The target is the FlgD Ig-like domain-containing protein from unclassified Candidatus Stahlbacteria.

Target sequence, possibly a single domain: MKKILLFFLLFTFSGCDIVEVETKGIIKNLRFSPSAFDPYRGNTKIRYSLSKSATVTIWIERDEKLVRNIATDIKETQGTHEHSWLGGDNTQHFVSVGTYIGVVVTGDERGEATVEVFHW

Starting nanobody, numbered sequentially along the chain: QVQLQESGGGLVQAGGSLRLSCAASGNIFSISDVGWYRQAPGKEREFVAGIKSSGSTDYADSVKGRFTISRDNAKNTVYLQMNSLKPEDTAVYYCAVIIYDEYDPDDVRAYWGQGTQVTVSS

The predicted pose of the binder on its target:
């Protein structure tokens, strides 16, 4: 049976922060910290929590194309996890300025977060 | 939260001038670093010019001496004066605001404008 549970997780935005309860699924609080960085001066971390142990795959993409593999089929326990991205592509070159998407996949679940890359 | 709007682009002949403006919806330019970037068709977005919250400025080598960045905090606007334009300057120009937290090095945020087209004809 196809669950429409994603649908009842929709929130009406209020005049303050998004009021969200825990969404369905295993991946929670997926974000980059910092959410913007200069690869010549620092890095970022993709951060998330797992509500139960799972096998995860993590990569960076832009325009639906692979940019960098971060982790492939790694086993992680319940709890908070983080993985660094130094701003390099799979050929070890710093990526161009712009918006990138970090993707975390486990089973059939996919989570995404954005990060801004800038060069000065 | 932060909304940026670029304006002032257009079509100009080589050797001409344009002034780009970046206006913000909030009073943020006195506490932020502001940069202009550009992206030509088929190329990657690149740094053009920046002005730090301190007022210090930086320029890409390809535009030094031709472009000038400035800030008017009262108008909450950053300008890019572009002189002696060349066909190679043809691109979409983007304003970016980078905000650093004084106490939390992990709190770095960047906001981009929608871009304004500059076309320099020969």
């Amino acid at each position: 049976m196809k669950k429409i549970l994603l649908f009842f997780l929709l929130f009406t935005f209020s005049g303050c922060d998004i009021v969200e309860v825990e969404t369905k699924g295993i991946i929670k609080n997926l974000r980059f910290s910092p959410s913007a960085f200069d690869p010549y001066r620092g890095n970022t971390k993709i951060r998330y929590s797992l509500s139960k142990s799972a096998t995860v795959t993590i990569w960076i993409e832009r325009d639906e194309k692979l940019v960098r593999n971060i982790a492939t089929d790694i086993k992680e326990t319940q709890g908070t996890h983080e993985h660094s991205w130094l701003g390099g592509d799979n050929t070890q070159h710093f990526v161009s300025v712009g918006t990138y998407i970090g993707v975390v996949v486990t089973g059939d679940e996919r989570g995404e977060a954005t990060v801004e890359v800038f060069h000065w | 939260q932060v909304q940026l709007q670029e304006s002032g682009g257009g079509l100009v002949q080589a050797g001409g001038s344009l002034r780009l403006s970046c206006a913000a919806s909030g009073n943020i330019f006195s506490i932020s670093d502001v940069g202009w970037y550009r992206q030509a068709p088929g190329k990657e977005r690149e740094f053009v010019a920046g002005i730090k919250s301190s007022g210090s400025t930086d320029y890409a080598d390809s535009v030094k001496g031709r472009f000038t960045i400035s800030r008017d905090n009262a108008k909450n606007t950053v300008y890019l004066q572009m002189n002696s334009l060349k066909p190679e300057d043809t691109a979409v120009y983007y304003c970016a605001v980078i905000i650093y937290d004084e106490y939390d090095p992990d709190d770095v945020r960047a906001y981009w404008g929608q871009g304004t087209q500059v076309t320099v004809s020969s």

All structures and binding effects described here are computed predictions, and none has been measured.

The first step combines Y100M, D106T and R109G in the binder's CDR3, and the modelled interface deteriorates sharply. The original residues only graze the target: Y100 at F118, D106 at S33 and P34, and R109 at S35 and A36. The variant has no reliable pose, and such light contacts do not explain why. The starting design remains the incumbent, the best so far.

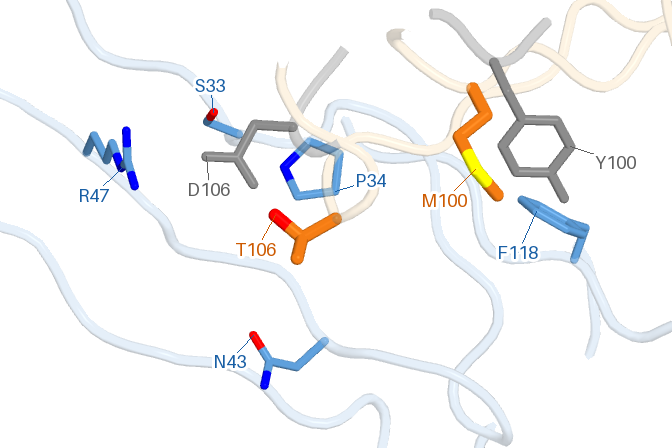
D106T and Y100M, overlaid on the earlier pose near target S33, P34, R47 and F118, with old side chains gray, new ones orange and target residues blue. These views use one predicted model apiece and draw its polar contacts as dashes; only those that persist from model to model count as bonds in the text.

Step 2 pairs V34A and G35D in CDR1 with R109N in CDR3. The modelled interface deteriorates badly, leaving no dependable pose. Binder V34 and G35 lie at the edge of target W120, and an aspartate may be poorly accommodated beside that large ring, though the other two changes could also be responsible.

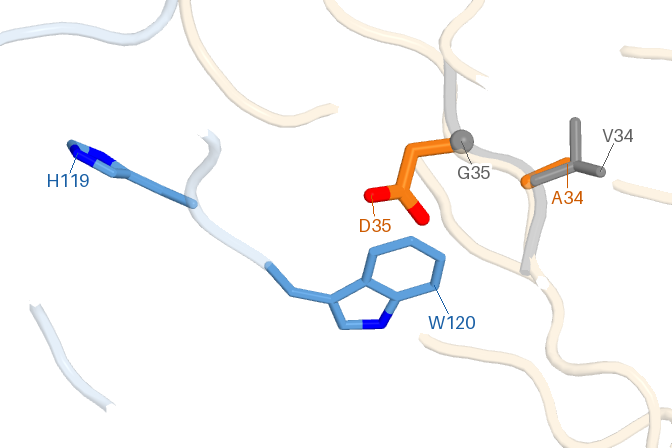
G35D and V34A, overlaid on the earlier pose near target H119 and W120.

With I98V and Y100L in CDR3, the modelled interface again deteriorates greatly. In the incumbent, I98 rests against both F118 and W120 of the target, while Y100 brushes F118. Valine is one carbon smaller and might leave this aromatic patch underfilled, but the variant's placement is too uncertain to tell.

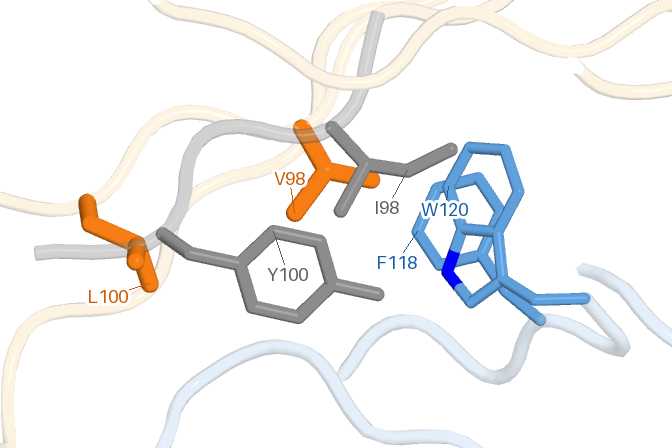
I98V and Y100L near target F118 and W120.

Step 4 introduces D58Y in CDR2 and Y100K in CDR3, and the modelled interface deteriorates. Binder D58 both hydrogen-bonds to target W120 and lies against it. A bulky tyrosine is unlikely to reproduce that compact polar contact, although no trustworthy pose emerges and the lysine may share the blame.

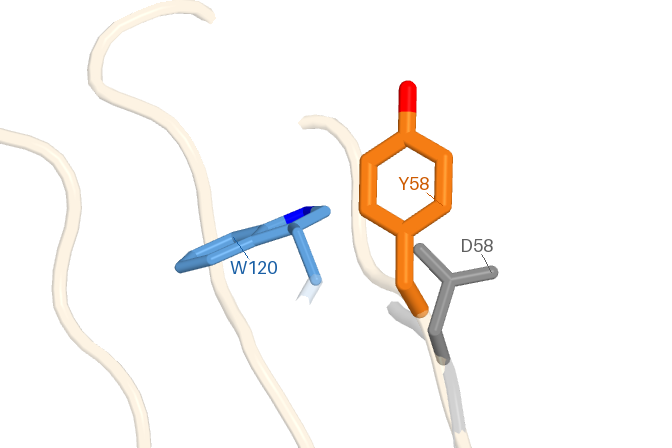
D58Y beside target W120.

G35F, I98L and D106S come next, and the modelled interface deteriorates heavily, with no settled pose. Phenylalanine adds a ring where the binder had no side chain next to target W120, and leucine shifts the branching of the residue that meets target F118 and W120. Either could spoil the fit, and the serine's effect is unknown.

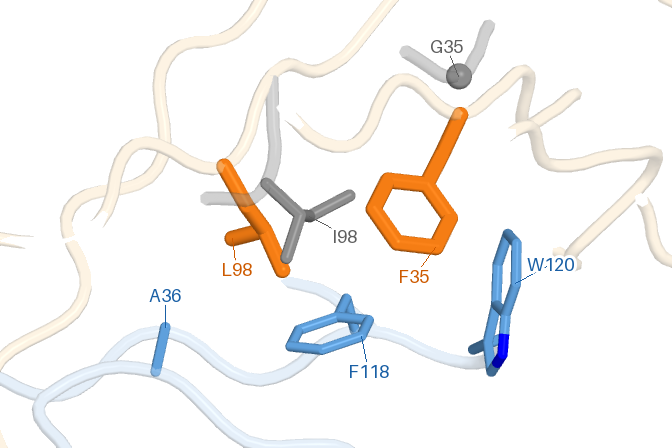
I98L and G35F near target A36, F118 and W120.

Step 6 makes Y100R and V108T in CDR3, and the modelled interface improves. R100 skims target F118 much as the tyrosine did. T108 gives up valine's packing on target P34, but keeps its contacts with S35 and A36 and now pairs backbone to backbone with both. Elsewhere, binder K52 settles against target W120, and binder D106 forms a salt bridge with target R47. Threonine has valine's branched shape with more polarity, which may suit this backbone pairing, but neither change is tested alone. Both enter the incumbent.

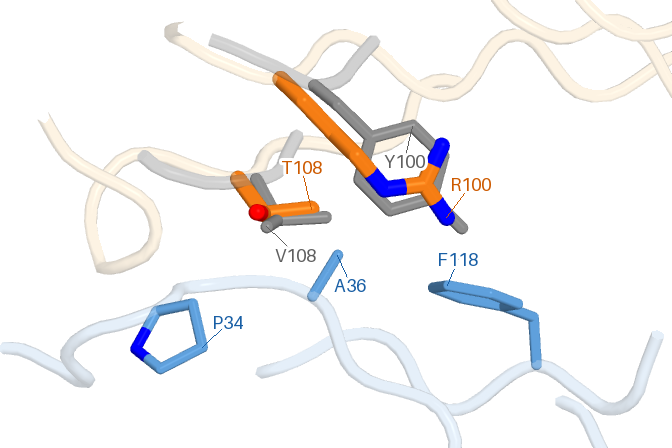
V108T and Y100R near target P34, A36 and F118.

Under V34M in CDR1, S54G in CDR2 and D106W in CDR3, the modelled interface deteriorates severely and no convincing pose remains. Tryptophan cannot keep D106's salt bridge to target R47, and it puts a large ring where the aspartate met target S33. That is one plausible cause, although methionine also adds length near target W120. Binder S54 had no lasting contact to lose.

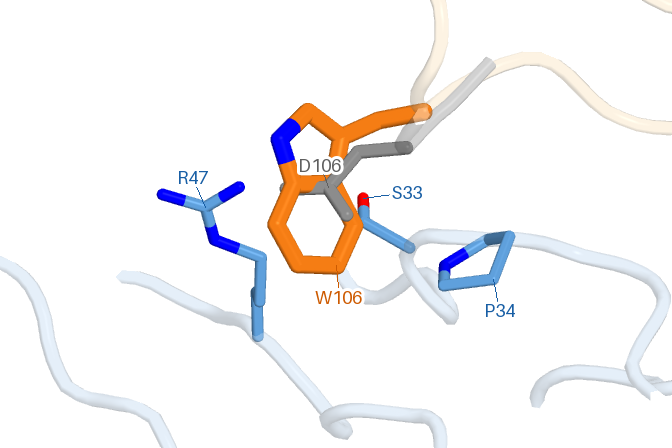
D106W near target S33, P34 and R47.

Step 8 brings D107E, R109Y and L110 in place of alanine (A110L), all in CDR3; the modelled interface improves. D107 had no stable contact, whereas the longer E107 lies against target P34 and S35 and hydrogen-bonds to S35, including its backbone. L110 meets target F118 where alanine met E116, and Y109 stays in light touch with target S35 and A36.

Binder E44 also gains a hydrogen bond to target S96. In exchange, the D106 salt bridge disappears, T108 loses its packing on target A36 and one hydrogen bond to S35, and binder K52 approaches the like-charged target R41. The extra reach of glutamate and leucine plausibly outweighs these costs, though credit belongs to the set. All three changes are carried forward.

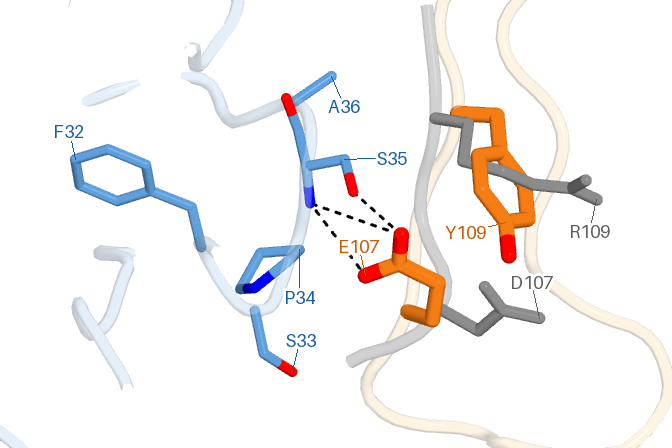
D107E and R109Y near target F32, S33, P34, S35 and A36.

Step 9 applies V34N in CDR1 with G50D and I51E in CDR2, and the modelled interface deteriorates markedly. All three original residues border target W120. Making them polar, with two negative charges, may disfavor the ring's surroundings or disturb the nanobody's fold; without a reliable pose, these remain guesses.

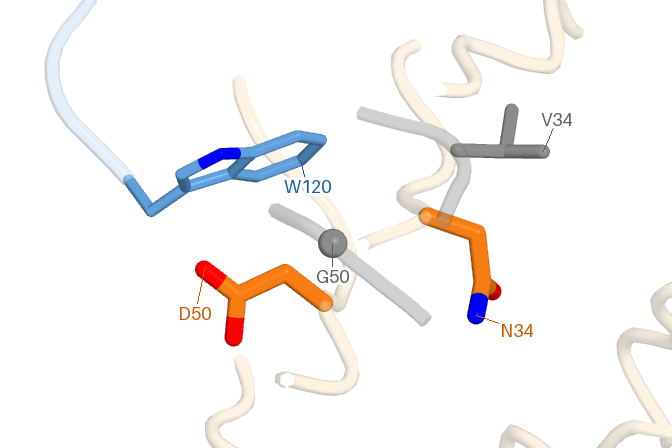
G50D and V34N near target W120.

G35Y is then tried alone, and the modelled interface deteriorates by a wide margin, with no credible pose. Binder G35 makes only glancing contact with target W120, so its value may be the room it leaves. That reading also fits the earlier variants carrying aspartate or phenylalanine here.

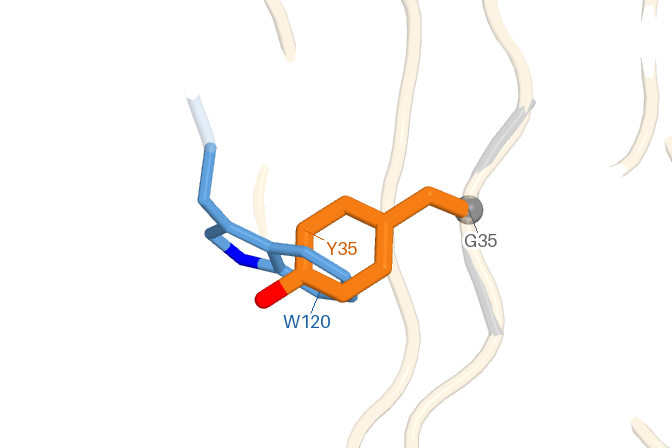
G35Y, overlaid on the earlier pose beside target W120.

Step 11 is the single CDR3 change I99K, with which the modelled interface improves. Neither isoleucine nor lysine holds a persistent contact with the target, so contacts do not account for the gain. An indirect effect on the loop is possible. K99 joins the incumbent.

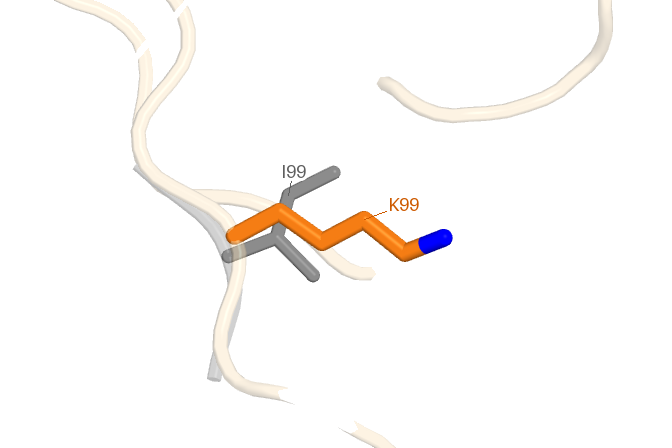
I99K, with no target residue close enough to be drawn.

When G50A in CDR2 accompanies I98P in CDR3, the modelled interface deteriorates steeply and the pose becomes uncertain. Proline removes the isoleucine side chain that lay against target F118 and W120, and it constrains the backbone. Alanine adds a methyl group near target W120, so either change could matter.

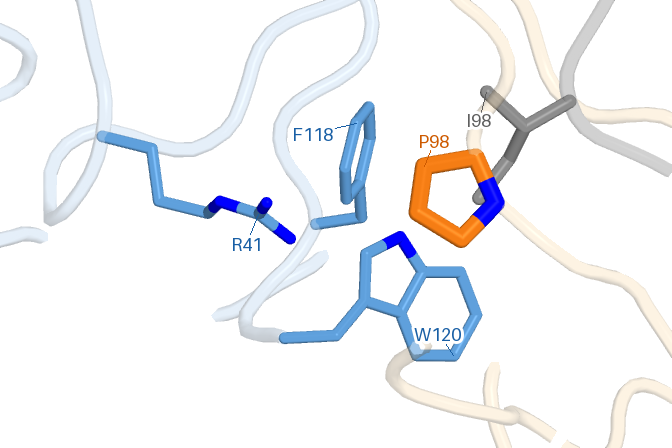
I98P near target R41, F118 and W120.

Step 13 tries E107P and Y109F in CDR3. The modelled interface deteriorates greatly, yielding no firm pose. Proline has no carboxylate to maintain E107's hydrogen bonds with target S35, which seems a likelier cause than removing the hydroxyl from Y109, a marginal contact. The two are not separated, however.

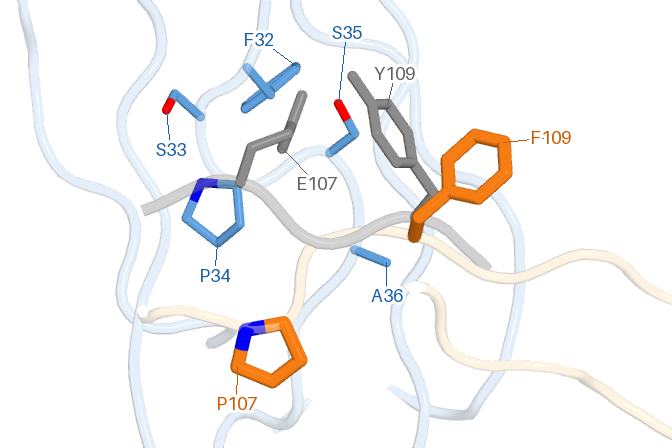
E107P and Y109F, overlaid on the earlier pose near target F32 through A36.

With T108H alone, the modelled interface deteriorates sharply. Binder T108 pairs its backbone with those of target S35 and A36, while histidine retains only a backbone hydrogen bond to S35. Valine and threonine both support pairing with A36, suggesting that a small, beta-branched side chain helps hold this stretch of CDR3 in register.

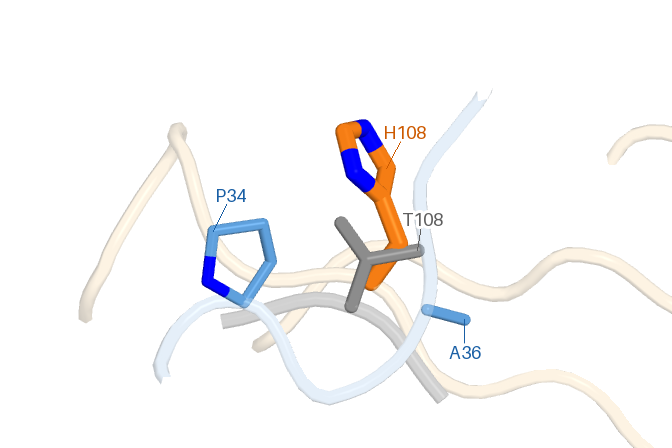
T108H near target P34 and A36.

Step 15 makes only D106G, and the modelled interface deteriorates. The aspartate, already without its salt bridge, lightly touches target S33 and P34; glycine brushes only P34. So small a loss explains little, and added flexibility just before binder E107 and T108 may contribute.

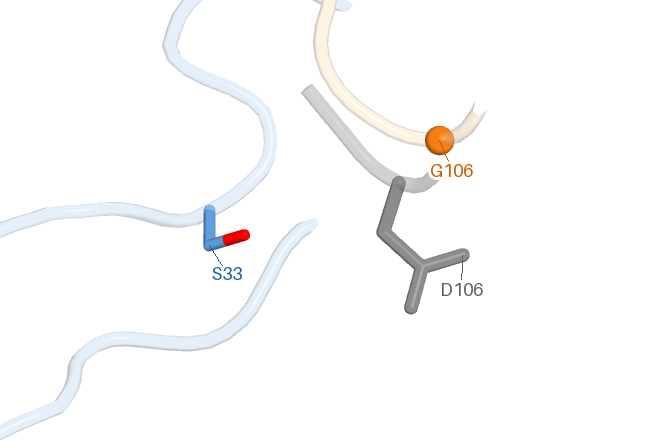
D106G beside target S33.

S53R and S54Y in CDR2 arrive with L110V in CDR3, and the modelled interface deteriorates. Neither CDR2 position engages the target consistently, before or after. V110 keeps leucine's contacts, by now with both E116 and F118 of the target, and adds target A36, which binder T108 also packs against again. The added contacts bring no net predicted benefit, and the cause of the decline is unclear.

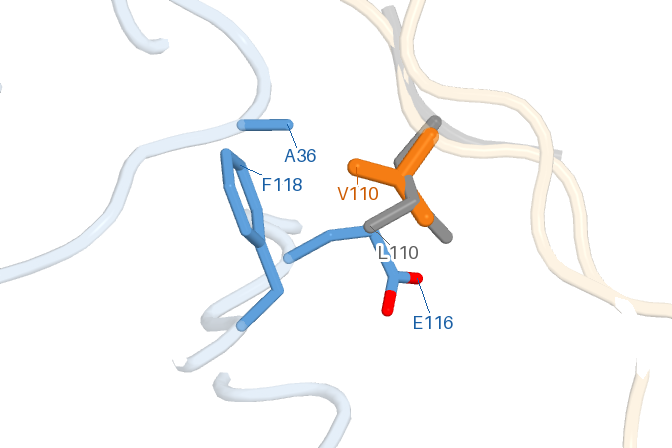
L110V near target A36, E116 and F118.

Step 17 joins I98L to E107I in CDR3, and the modelled interface deteriorates badly, with no dependable pose. Leucine reshapes the binder's contact with target F118 and W120, while isoleucine cannot supply glutamate's side-chain hydrogen bonding at target S35. Two separate parts of the interface are thus altered at once.

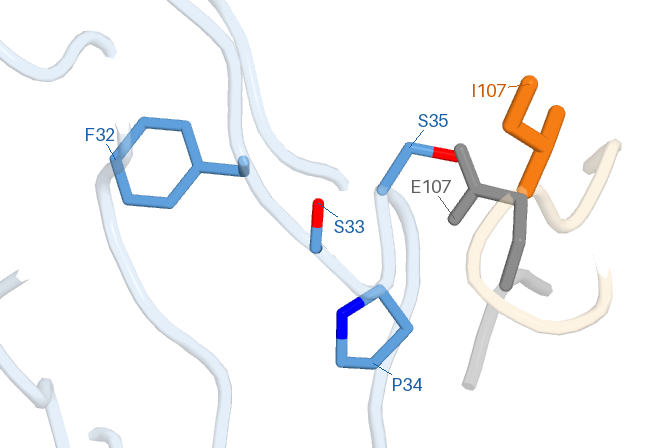
E107I near target F32, S33, P34 and S35.

With D106H, Y109F and L110F in CDR3, the modelled interface deteriorates severely. Binder D106 and Y109 are peripheral contacts, but L110 fits against target E116 and F118, where a rigid phenyl ring may be too large. No reliable pose is available to check this.

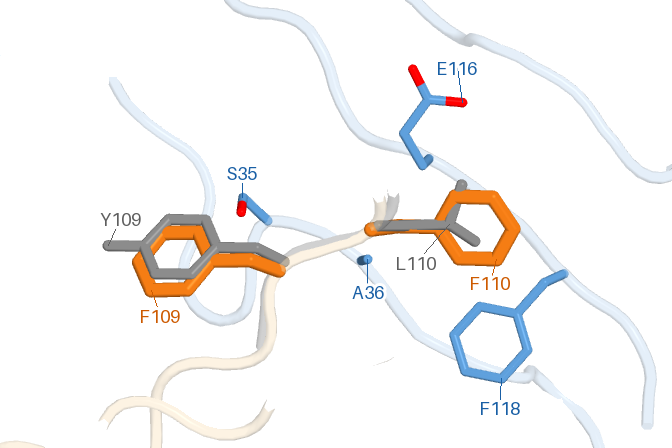
L110F and Y109F near target S35, A36, E116 and F118.

The best design overall is the incumbent from step 11, carrying I99K, Y100R, D107E, V108T, R109Y and A110L. Its interface is confidently predicted and greatly improved over the start.

Final sequence: QVQLQESGGGLVQAGGSLRLSCAASGNIFSISDVGWYRQAPGKEREFVAGIKSSGSTDYADSVKGRFTISRDNAKNTVYLQMNSLKPEDTAVYYCAVIKRDEYDPDETYLYWGQGTQVTVSS

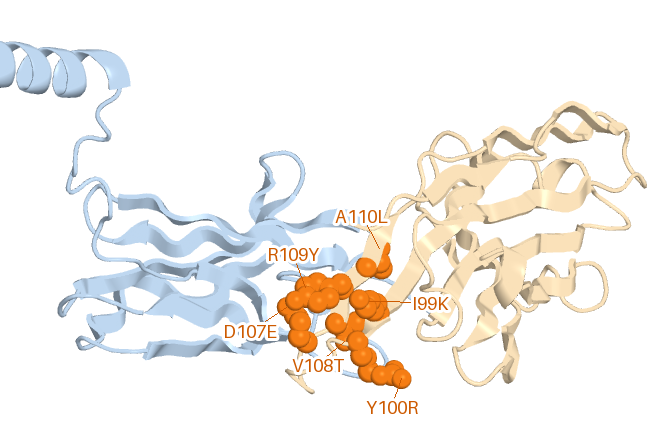
The whole final complex, with the target pale blue, the binder pale orange and side chains that differ from the start as orange spheres.

The predictions favor a binder that surrounds target W120, using D33, F47, K52 and I98 for packing and D58 for both packing and a hydrogen bond. Binder I98 also meets target F118, and every variant replacing it does far worse, though always alongside other changes. The framework carries the neighboring patch: binder Y37 hydrogen-bonds to the backbone of target H119, E44 bonds to target S96, and R45 and W112 lie against target V97. These framework residues are never varied.

Along target P34, S35 and A36, the predictions favor a polar side chain with glutamate's reach at binder position 107 and a small, beta-branched one at 108 that preserves backbone pairing. An aliphatic residue such as leucine suits binder position 110, against target E116 and F118. Binder K99 and D106 are preferred to isoleucine and glycine respectively, despite little or no direct contact.

The clearest things to avoid are tyrosine at binder position 35, histidine at 108 and glycine at 106, each unfavorable on its own. More tentatively, the predictions favor keeping binder G35 and G50 free of any side chain, leaving room for target W120.